# Side-chain edits in a minibinder against a Pseudonocardiaceae pentapeptide repeat protein

The target was a pentapeptide repeat protein from Pseudonocardiaceae.

Target sequence: MRSVDLSGTKFSPLEFSDVRFEDVELSNAPWHGVRARRTEIVRSRTVGFRLSLASANDVHVDGCRLDYASIHVESVKGAPVFHSCTFREATISGGLSNVVFSDCSLDGVEFEATKAAGCDLTTSRIAGARGLLGPRGARIAAEQAASAAIIIATEAGLRVRAPHLFPRIAIVPTRESE

Starting binder sequence: MFSRKQHIKLNFAGAYVKLEIDRETGEPAVSPLSESDEDDTREFNLNGYRFELTQRDGKVSLELLEDLRRRR

Here is the predicted structure of the unmutated complex.
Amino acid sequence: MRSVDLSGTKFSPLEFSDVRFEDVELSNAPWHGVRARRTEIVRSRTVGFRLSLASANDVHVDGCRLDYASIHVESVKGAPVFHSCTFREATISGGLSNVVFSDCSLDGVEFEATKAAGCDLTTSRIAGARGLLGPRGARIAAEQAASAAIIIATEAGLRVRAPHLFPRIAIVPTRESE
Amino acid sequence: MFSRKQHIKLNFAGAYVKLEIDRETGEPAVSPLSESDEDDTREFNLNGYRFELTQRDGKVSLELLEDLRRRR
Repeated sequence: MRSVDLSGTKFSPLEFSDVRFEDVELSNAPWHGVRARRTEIVRSRTVGFRLSLASANDVHVDGCRLDYASIHVESVKGAPVFHSCTFREATISGGLSNVVFSDCSLDGVEFEATKAAGCDLTTSRIAGARGLLGPRGARIAAEQAASAAIIIATEAGLRVRAPHLFPRIAIVPTRESE
Repeated sequence: MFSRKQHIKLNFAGAYVKLEIDRETGEPAVSPLSESDEDDTREFNLNGYRFELTQRDGKVSLELLEDLRRRR
């Protein structure tokens, strides 16, 4: 028996207050325009979950597999906290200011964000994330910067050479946006 | 930090409805916020309780079916 069968169904407009979703089925659910206060989503099935947060105050997502999800954050007030989540092949977009990713795996995620002042990535795995130049102002640890160095350099337009595999081949820099 | 009642507003069977569910006992209440001429029934689980939400003949109801934390 599934804990909550909200998968694949559109529930707009959707407002929550003082709600804990635990062990629920949210795969491919289209939650658009969500206005949430004091809301928890815990250990739920969220593969392909399509979430657009129009307002978020005291919102926590914990222990969820958000692989293939689309997460769009419009509000920065009481920004959501993601704890122990995975985001393989997910897209995270919008304004990420003050959003916290605690102990998450962001490998395989695509950031389509343009501002992230106060966003905290310091305890999460980011080495496999894409779009890391987008969330401007997000905090990372020095160890994370080292582990993501190749991806960051590549996104900044640098050609990263593999010196042990191609010692005799000159790598010719190219401009990617012409 | 959470209040005693959980509040959910959603579209169901062509109508906008408000659900109120007691956090500790699972006691449900539902209020229609708009009219509906569609019929539908949907089961869902929330916090270890199983519910049935029904829209029929212009009336909406929410029934607690089972306390899953106390499975027999």

All structures and outcomes reported here were predicted by a model, and none was verified by measurement.

## Leucine in place of Gln6 and alanine in place of Asn47

Leucine in place of the binder's Gln6, in its first strand, and alanine in place of its loop residue Asn47 together decreased predicted affinity. Neither design could be placed reliably on the target, so contacts offered no explanation. The starting design remained the reference, the best design so far, on which each new variant was built.

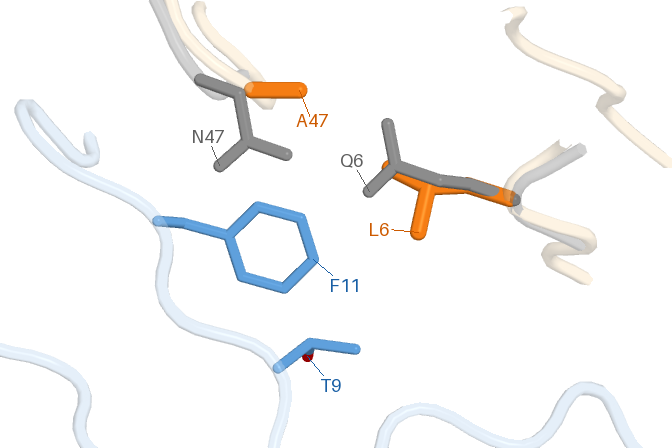
Leucine in place of Gln6 and alanine in place of Asn47, with the old binder overlaid on the new pose, old side chains gray, new ones orange, and target Thr9 and Phe11 blue. Each close-up shows one of several predicted models, with close polar atoms joined by dashes; a bond that most other predictions lack is treated as absent in the text.

## Phenylalanine in place of Ser3

With phenylalanine in place of Ser3, in a binder loop, the variant was a poorer predicted binder. Its position on the target was again uncertain, leaving the loss unexplained.

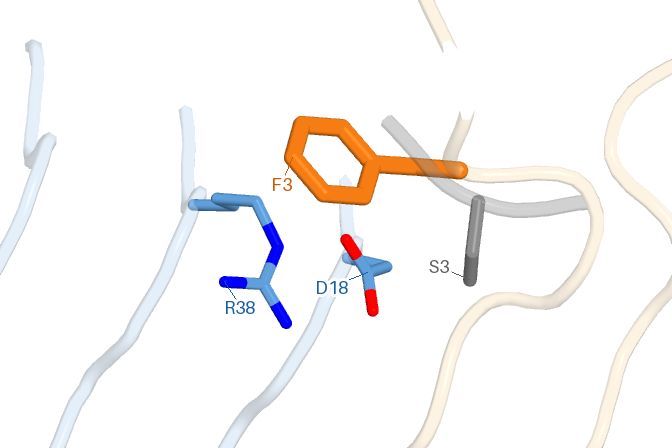
Phenylalanine in place of Ser3, with target Asp18 and Arg38.

## Arginine in place of Tyr16

Arginine in place of Tyr16, in the binder's second strand, greatly increased predicted affinity. A well-defined complex emerged, in which the arginine formed a salt bridge with target Glu15, lay against target Pro13 and hydrogen-bonded to that proline's backbone. Its positively charged tip, which tyrosine lacks, probably helped anchor the binder. This variant became the reference.

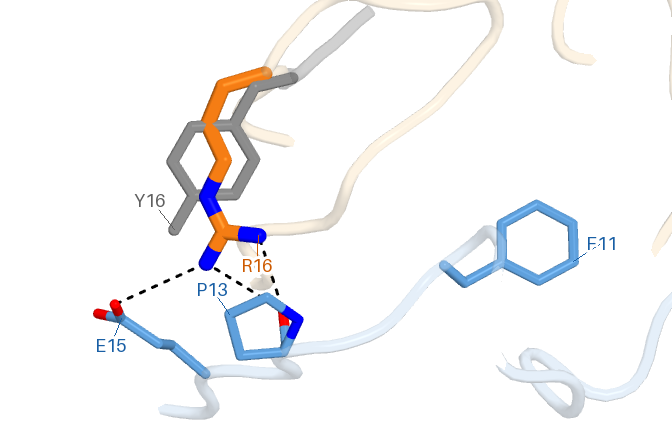
Arginine in place of Tyr16, with target Phe11, Pro13 and Glu15.

## Glutamate in place of Asn47

Glutamate in place of the binder's Asn47 was predicted to be very harmful. The loop asparagine had hydrogen-bonded to the backbone of target Arg20 and Glu22, whereas the variant had no dependable placement. An amide can donate hydrogen bonds to backbone carbonyls and a carboxylate cannot, which may explain the loss.

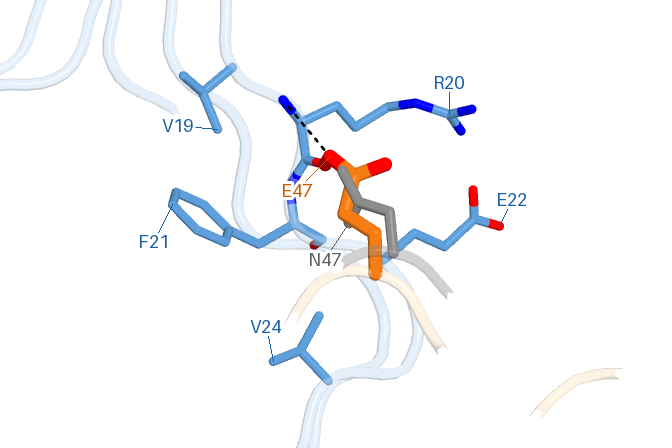
Glutamate in place of Asn47, with target Arg20, Phe21 and Glu22.

## Lysine in place of His7

Lysine in place of His7, in the binder's first strand, gave a better predicted binder. The main-chain hydrogen bond with target Ser17 persisted, and a salt bridge with target Asp18 was added. Longer and more reliably charged than histidine, lysine seemed better suited to reach this acid. The edit joined Arg16 in the reference.

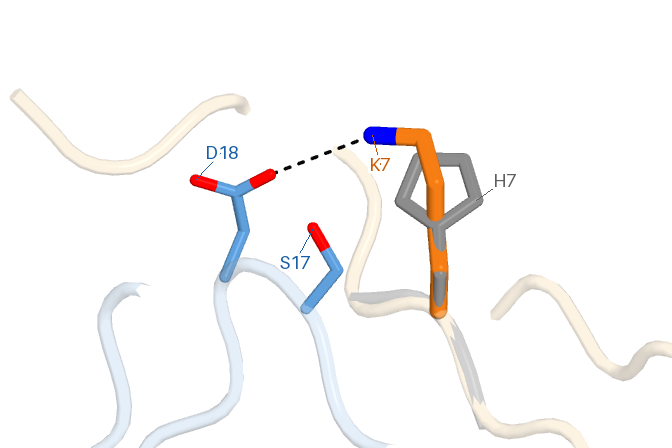
Lysine in place of His7, with target Ser17 and Asp18.

## Lysine in place of Arg16 and arginine in place of Asp40

A binder with lysine in place of Arg16 and arginine in place of Asp40 was far less likely to bind, by the model. Arg16 had engaged target Pro13 and Glu15, while Asp40, in the binder's fourth strand, had formed a salt bridge with target Lys10. The variant had no clear binding mode. Lysine's smaller tip or a new repulsion from target Lys10 could have been responsible, but the edits were not separated.

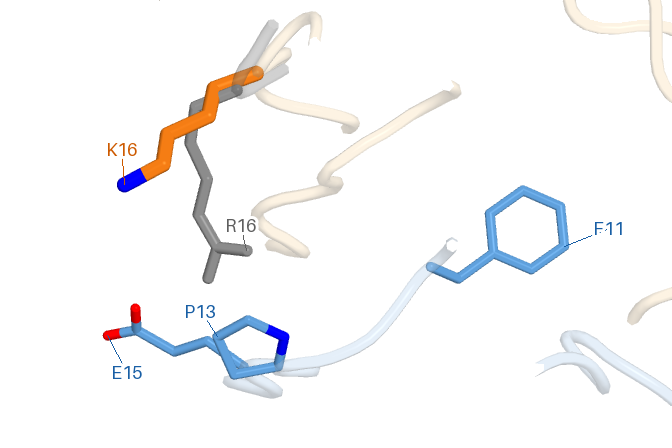
Lysine in place of Arg16, overlaid on the earlier pose, with target Phe11, Pro13 and Glu15.

## Tryptophan in place of Phe12

Tryptophan in place of Phe12, in the binder's first strand, lowered predicted affinity. Both rings rested against target Phe11, so the contacts did not explain the difference, although the larger indole may have fitted less well.

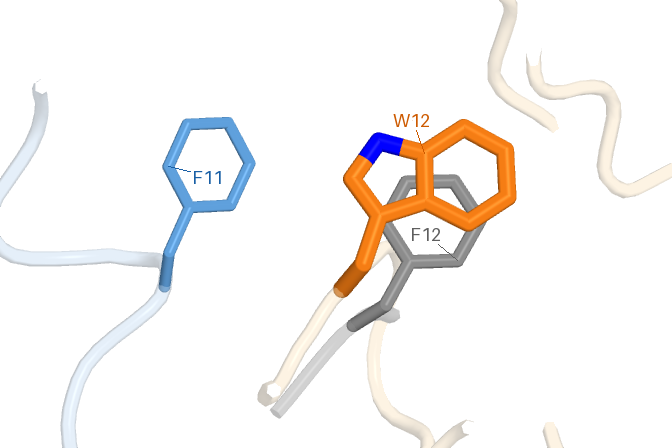
Tryptophan in place of Phe12, with target Phe11.

## Lysine in place of Phe2

With lysine in place of the binder's loop residue Phe2, predicted affinity fell sharply. The ring had nestled against target Asp18, Val19, Arg38, Thr39 and Glu40, and without it the complex was poorly defined. Although this patch contains acids, it apparently suited a broad nonpolar face better than a flexible, positive side chain.

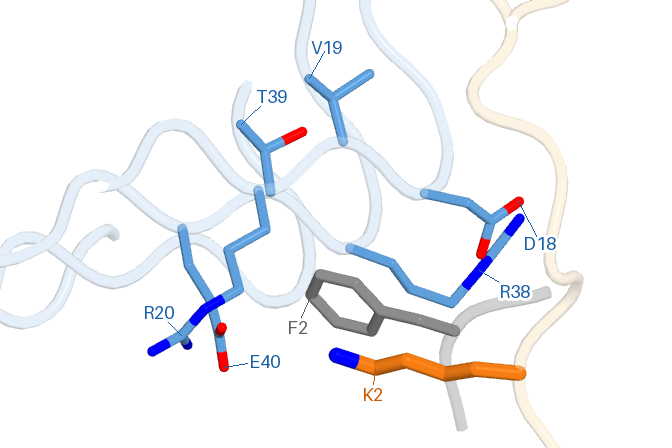
Lysine in place of Phe2, overlaid on the earlier pose, with target Asp18, Val19, Arg38, Thr39 and Glu40.

## Tyrosine in place of Gln6

Tyrosine in place of the binder's Gln6 produced a much poorer predicted binder. Glutamine had lain along target Asp18 and Val19 and hydrogen-bonded to the backbone of target Arg20. The variant could not be positioned with confidence, perhaps because a rigid ring could not reproduce the fit of the slender amide.

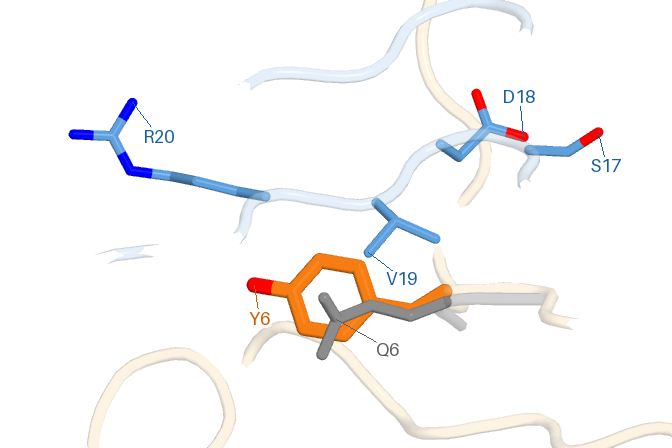
Tyrosine in place of Gln6, with target Asp18, Val19 and Arg20.

## Phenylalanine in place of Arg16

Phenylalanine in place of the binder's Arg16 caused a large drop in predicted affinity. The ring could supply neither the salt bridge to target Glu15 nor the hydrogen bond to target Pro13, and placement became uncertain, as with the original tyrosine. Arginine's polar chemistry thus appeared to matter beyond its bulk.

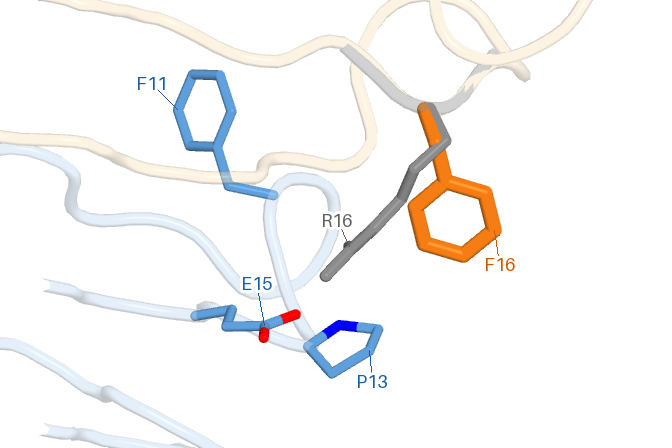
Phenylalanine in place of Arg16, overlaid on the earlier pose, with target Phe11, Pro13 and Glu15.

## Arginine in place of Lys9

Arginine in place of Lys9, in the binder's first strand, was predicted to be harmless but of no clear benefit. Both residues lay against target Glu15 and shared a main-chain hydrogen bond with it. Arginine added a salt bridge, possibly of little value because binder Arg16 already paired with that acid. The reference kept lysine.

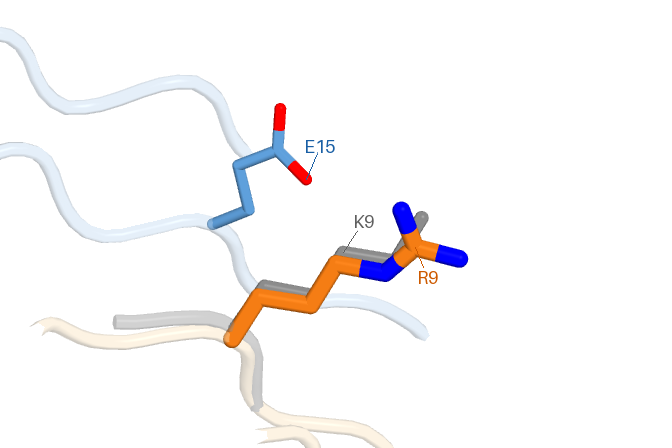
Arginine in place of Lys9, with target Glu15.

## Glutamate in place of Gln6

Glutamate in place of the binder's Gln6 made binding far less likely, by the model. Glutamine's packing and hydrogen bond gave way to a glancing contact with target Arg20. The binder shifted, and a new contact between its Ile8 and target Phe21 did not compensate. Since the two side chains are similar in shape, the likely causes were the lost hydrogen-bond donor and a negative charge near target Asp18.

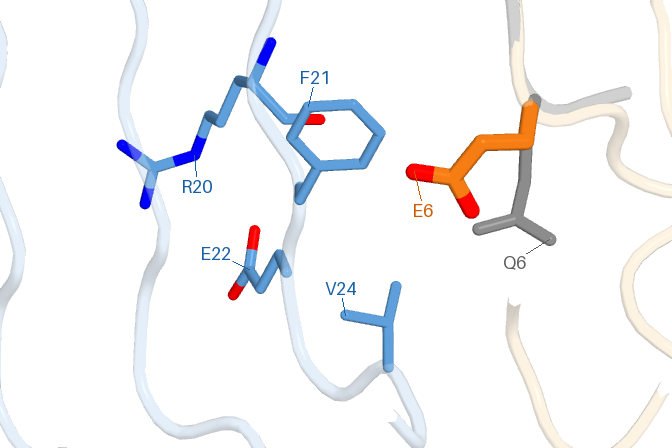
Glutamate in place of Gln6, with the old binder overlaid on the new pose and target Arg20, Phe21 and Glu22.

## Threonine in place of Ile8

Threonine in place of Ile8, in the binder's first strand, strongly decreased predicted affinity. Isoleucine had pressed against target Phe16, and the variant lacked a reliable binding mode. Smaller and more polar, threonine was probably a poor cover for that aromatic ring.

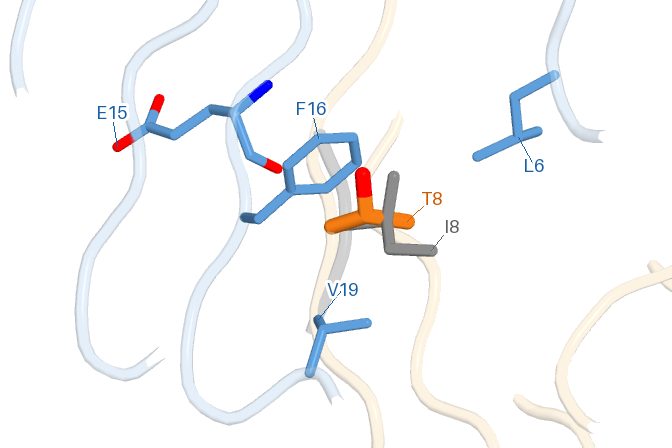
Threonine in place of Ile8, overlaid on the earlier pose, with target Leu6, Phe16 and Val19.

## Methionine in place of Phe12

Methionine in place of the binder's Phe12 was predicted to be severely harmful. Where phenylalanine had met target Phe11, the model now gave no trustworthy arrangement. A flexible hydrophobic chain seemed an inadequate substitute for a ring.

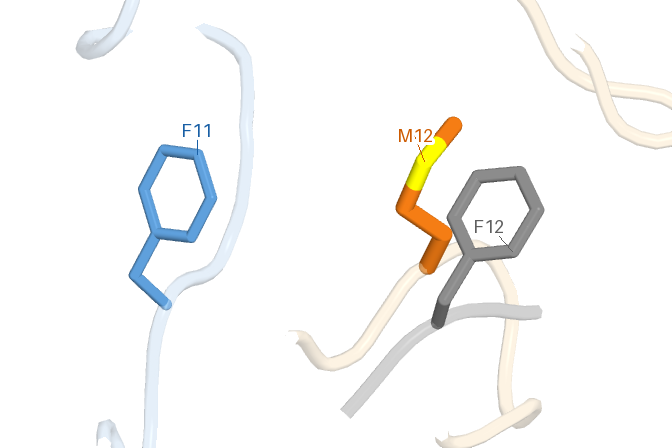
Methionine in place of Phe12, with target Phe11.

## Isoleucine in place of Phe12

Isoleucine in place of the binder's Phe12 yielded a far poorer predicted binder, with no well-defined complex. Of the replacements tried here, only tryptophan had kept a clear contact with target Phe11, suggesting a need for a flat aromatic surface that branched isoleucine could not provide.

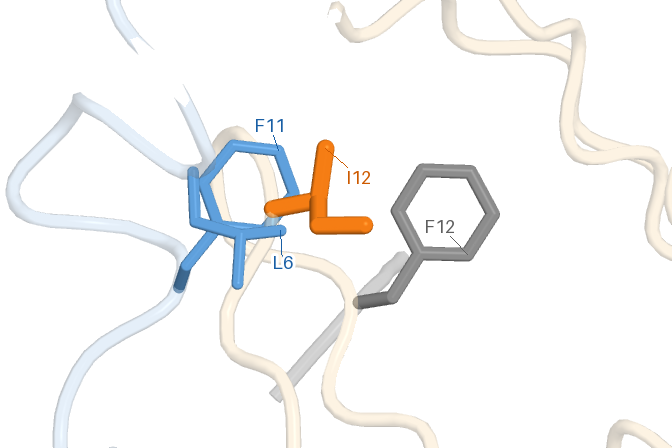
Isoleucine in place of Phe12, overlaid on the earlier pose, with target Leu6 and Phe11.

## Leucine in place of Arg42 and alanine in place of Asn47

When the binder carried leucine in place of Arg42, in its fourth strand, and alanine in place of Asn47, predicted affinity decreased steeply. Leucine kept arginine's contact with target Phe11 and removed a positive charge close to target Lys10. The asparagine had only brushed target Arg20 and Glu22 in this reference, and alanine grazed target Phe21. These modest changes did not explain so large a loss, and neither edit could be blamed alone.

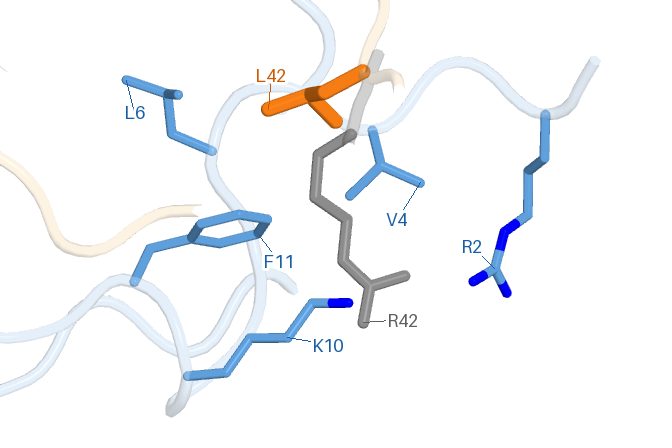
Leucine in place of Arg42, with target Lys10 and Phe11.

## Tyrosine in place of Arg42 and phenylalanine in place of Leu62

Tyrosine in place of the binder's Arg42, combined with phenylalanine in place of Leu62 in its sixth strand, was predicted to be helpful. Tyrosine retained the contact with target Phe11 without holding a like charge near target Lys10. Neither residue at binder position 62 touched the target consistently. Aromatic packing with less repulsion was a plausible explanation, but neither edit was tested alone. Both entered the reference.

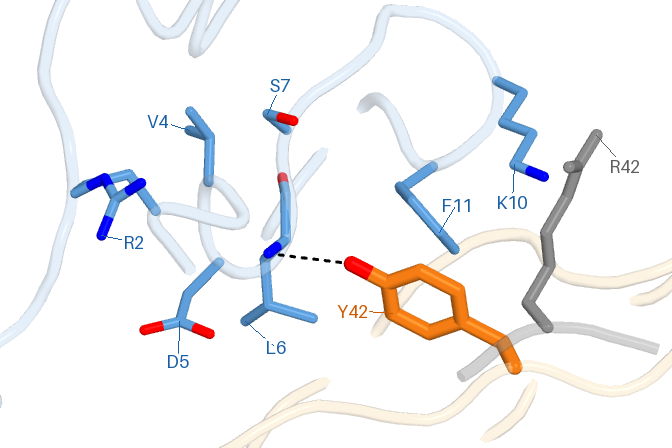
Tyrosine in place of Arg42, with target Leu6, Lys10 and Phe11.

## The resulting design and the target's preferences

This variant was the best overall and a far better predicted binder than the start. It carried lysine in place of His7, arginine in place of Tyr16, tyrosine in place of Arg42 and phenylalanine in place of Leu62.

Final binder sequence: MFSRKQKIKLNFAGARVKLEIDRETGEPAVSPLSESDEDDTYEFNLNGYRFELTQRDGKVSFELLEDLRRRR

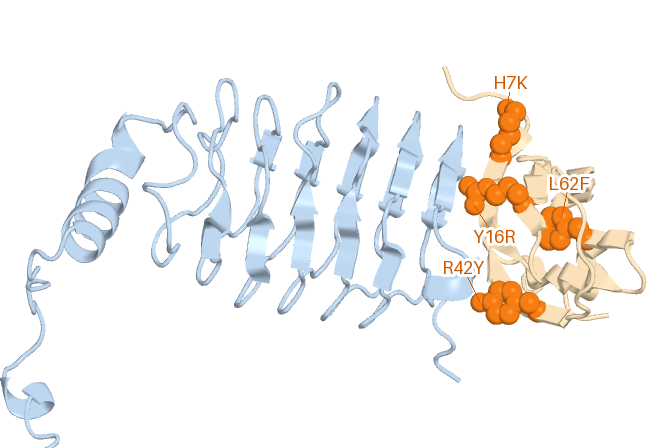
The final complex, with the target pale blue, the binder pale orange and side chains that differ from the start as orange spheres.

The predictions favored a binder whose first strand paired with the target's backbone, with binder Lys7, Lys9 and Asn11 bonding to target Ser17, Glu15 and Phe11, respectively. Around this pairing they favored complementary charges: above all binder Arg16 for target Glu15, and also binder Lys7 for target Asp18. Binder Asp40 paired with target Lys10, though its contribution was never isolated. Neutral amides at binder positions 6 and 47 suited the target's backbone around Arg20.

For packing, the model preferred phenylalanine at binder positions 2 and 12 and hydrophobic isoleucine at position 8. Binder Tyr42 also met target Phe11, and the untested binder residues Leu10, Phe44 and Leu46 covered further nonpolar surface. The predictions argued against replacing the binder's two amides with acids, putting rings at positions 6 or 16, introducing polar side chains at positions 2 or 8, or giving up the aromatic ring at position 12.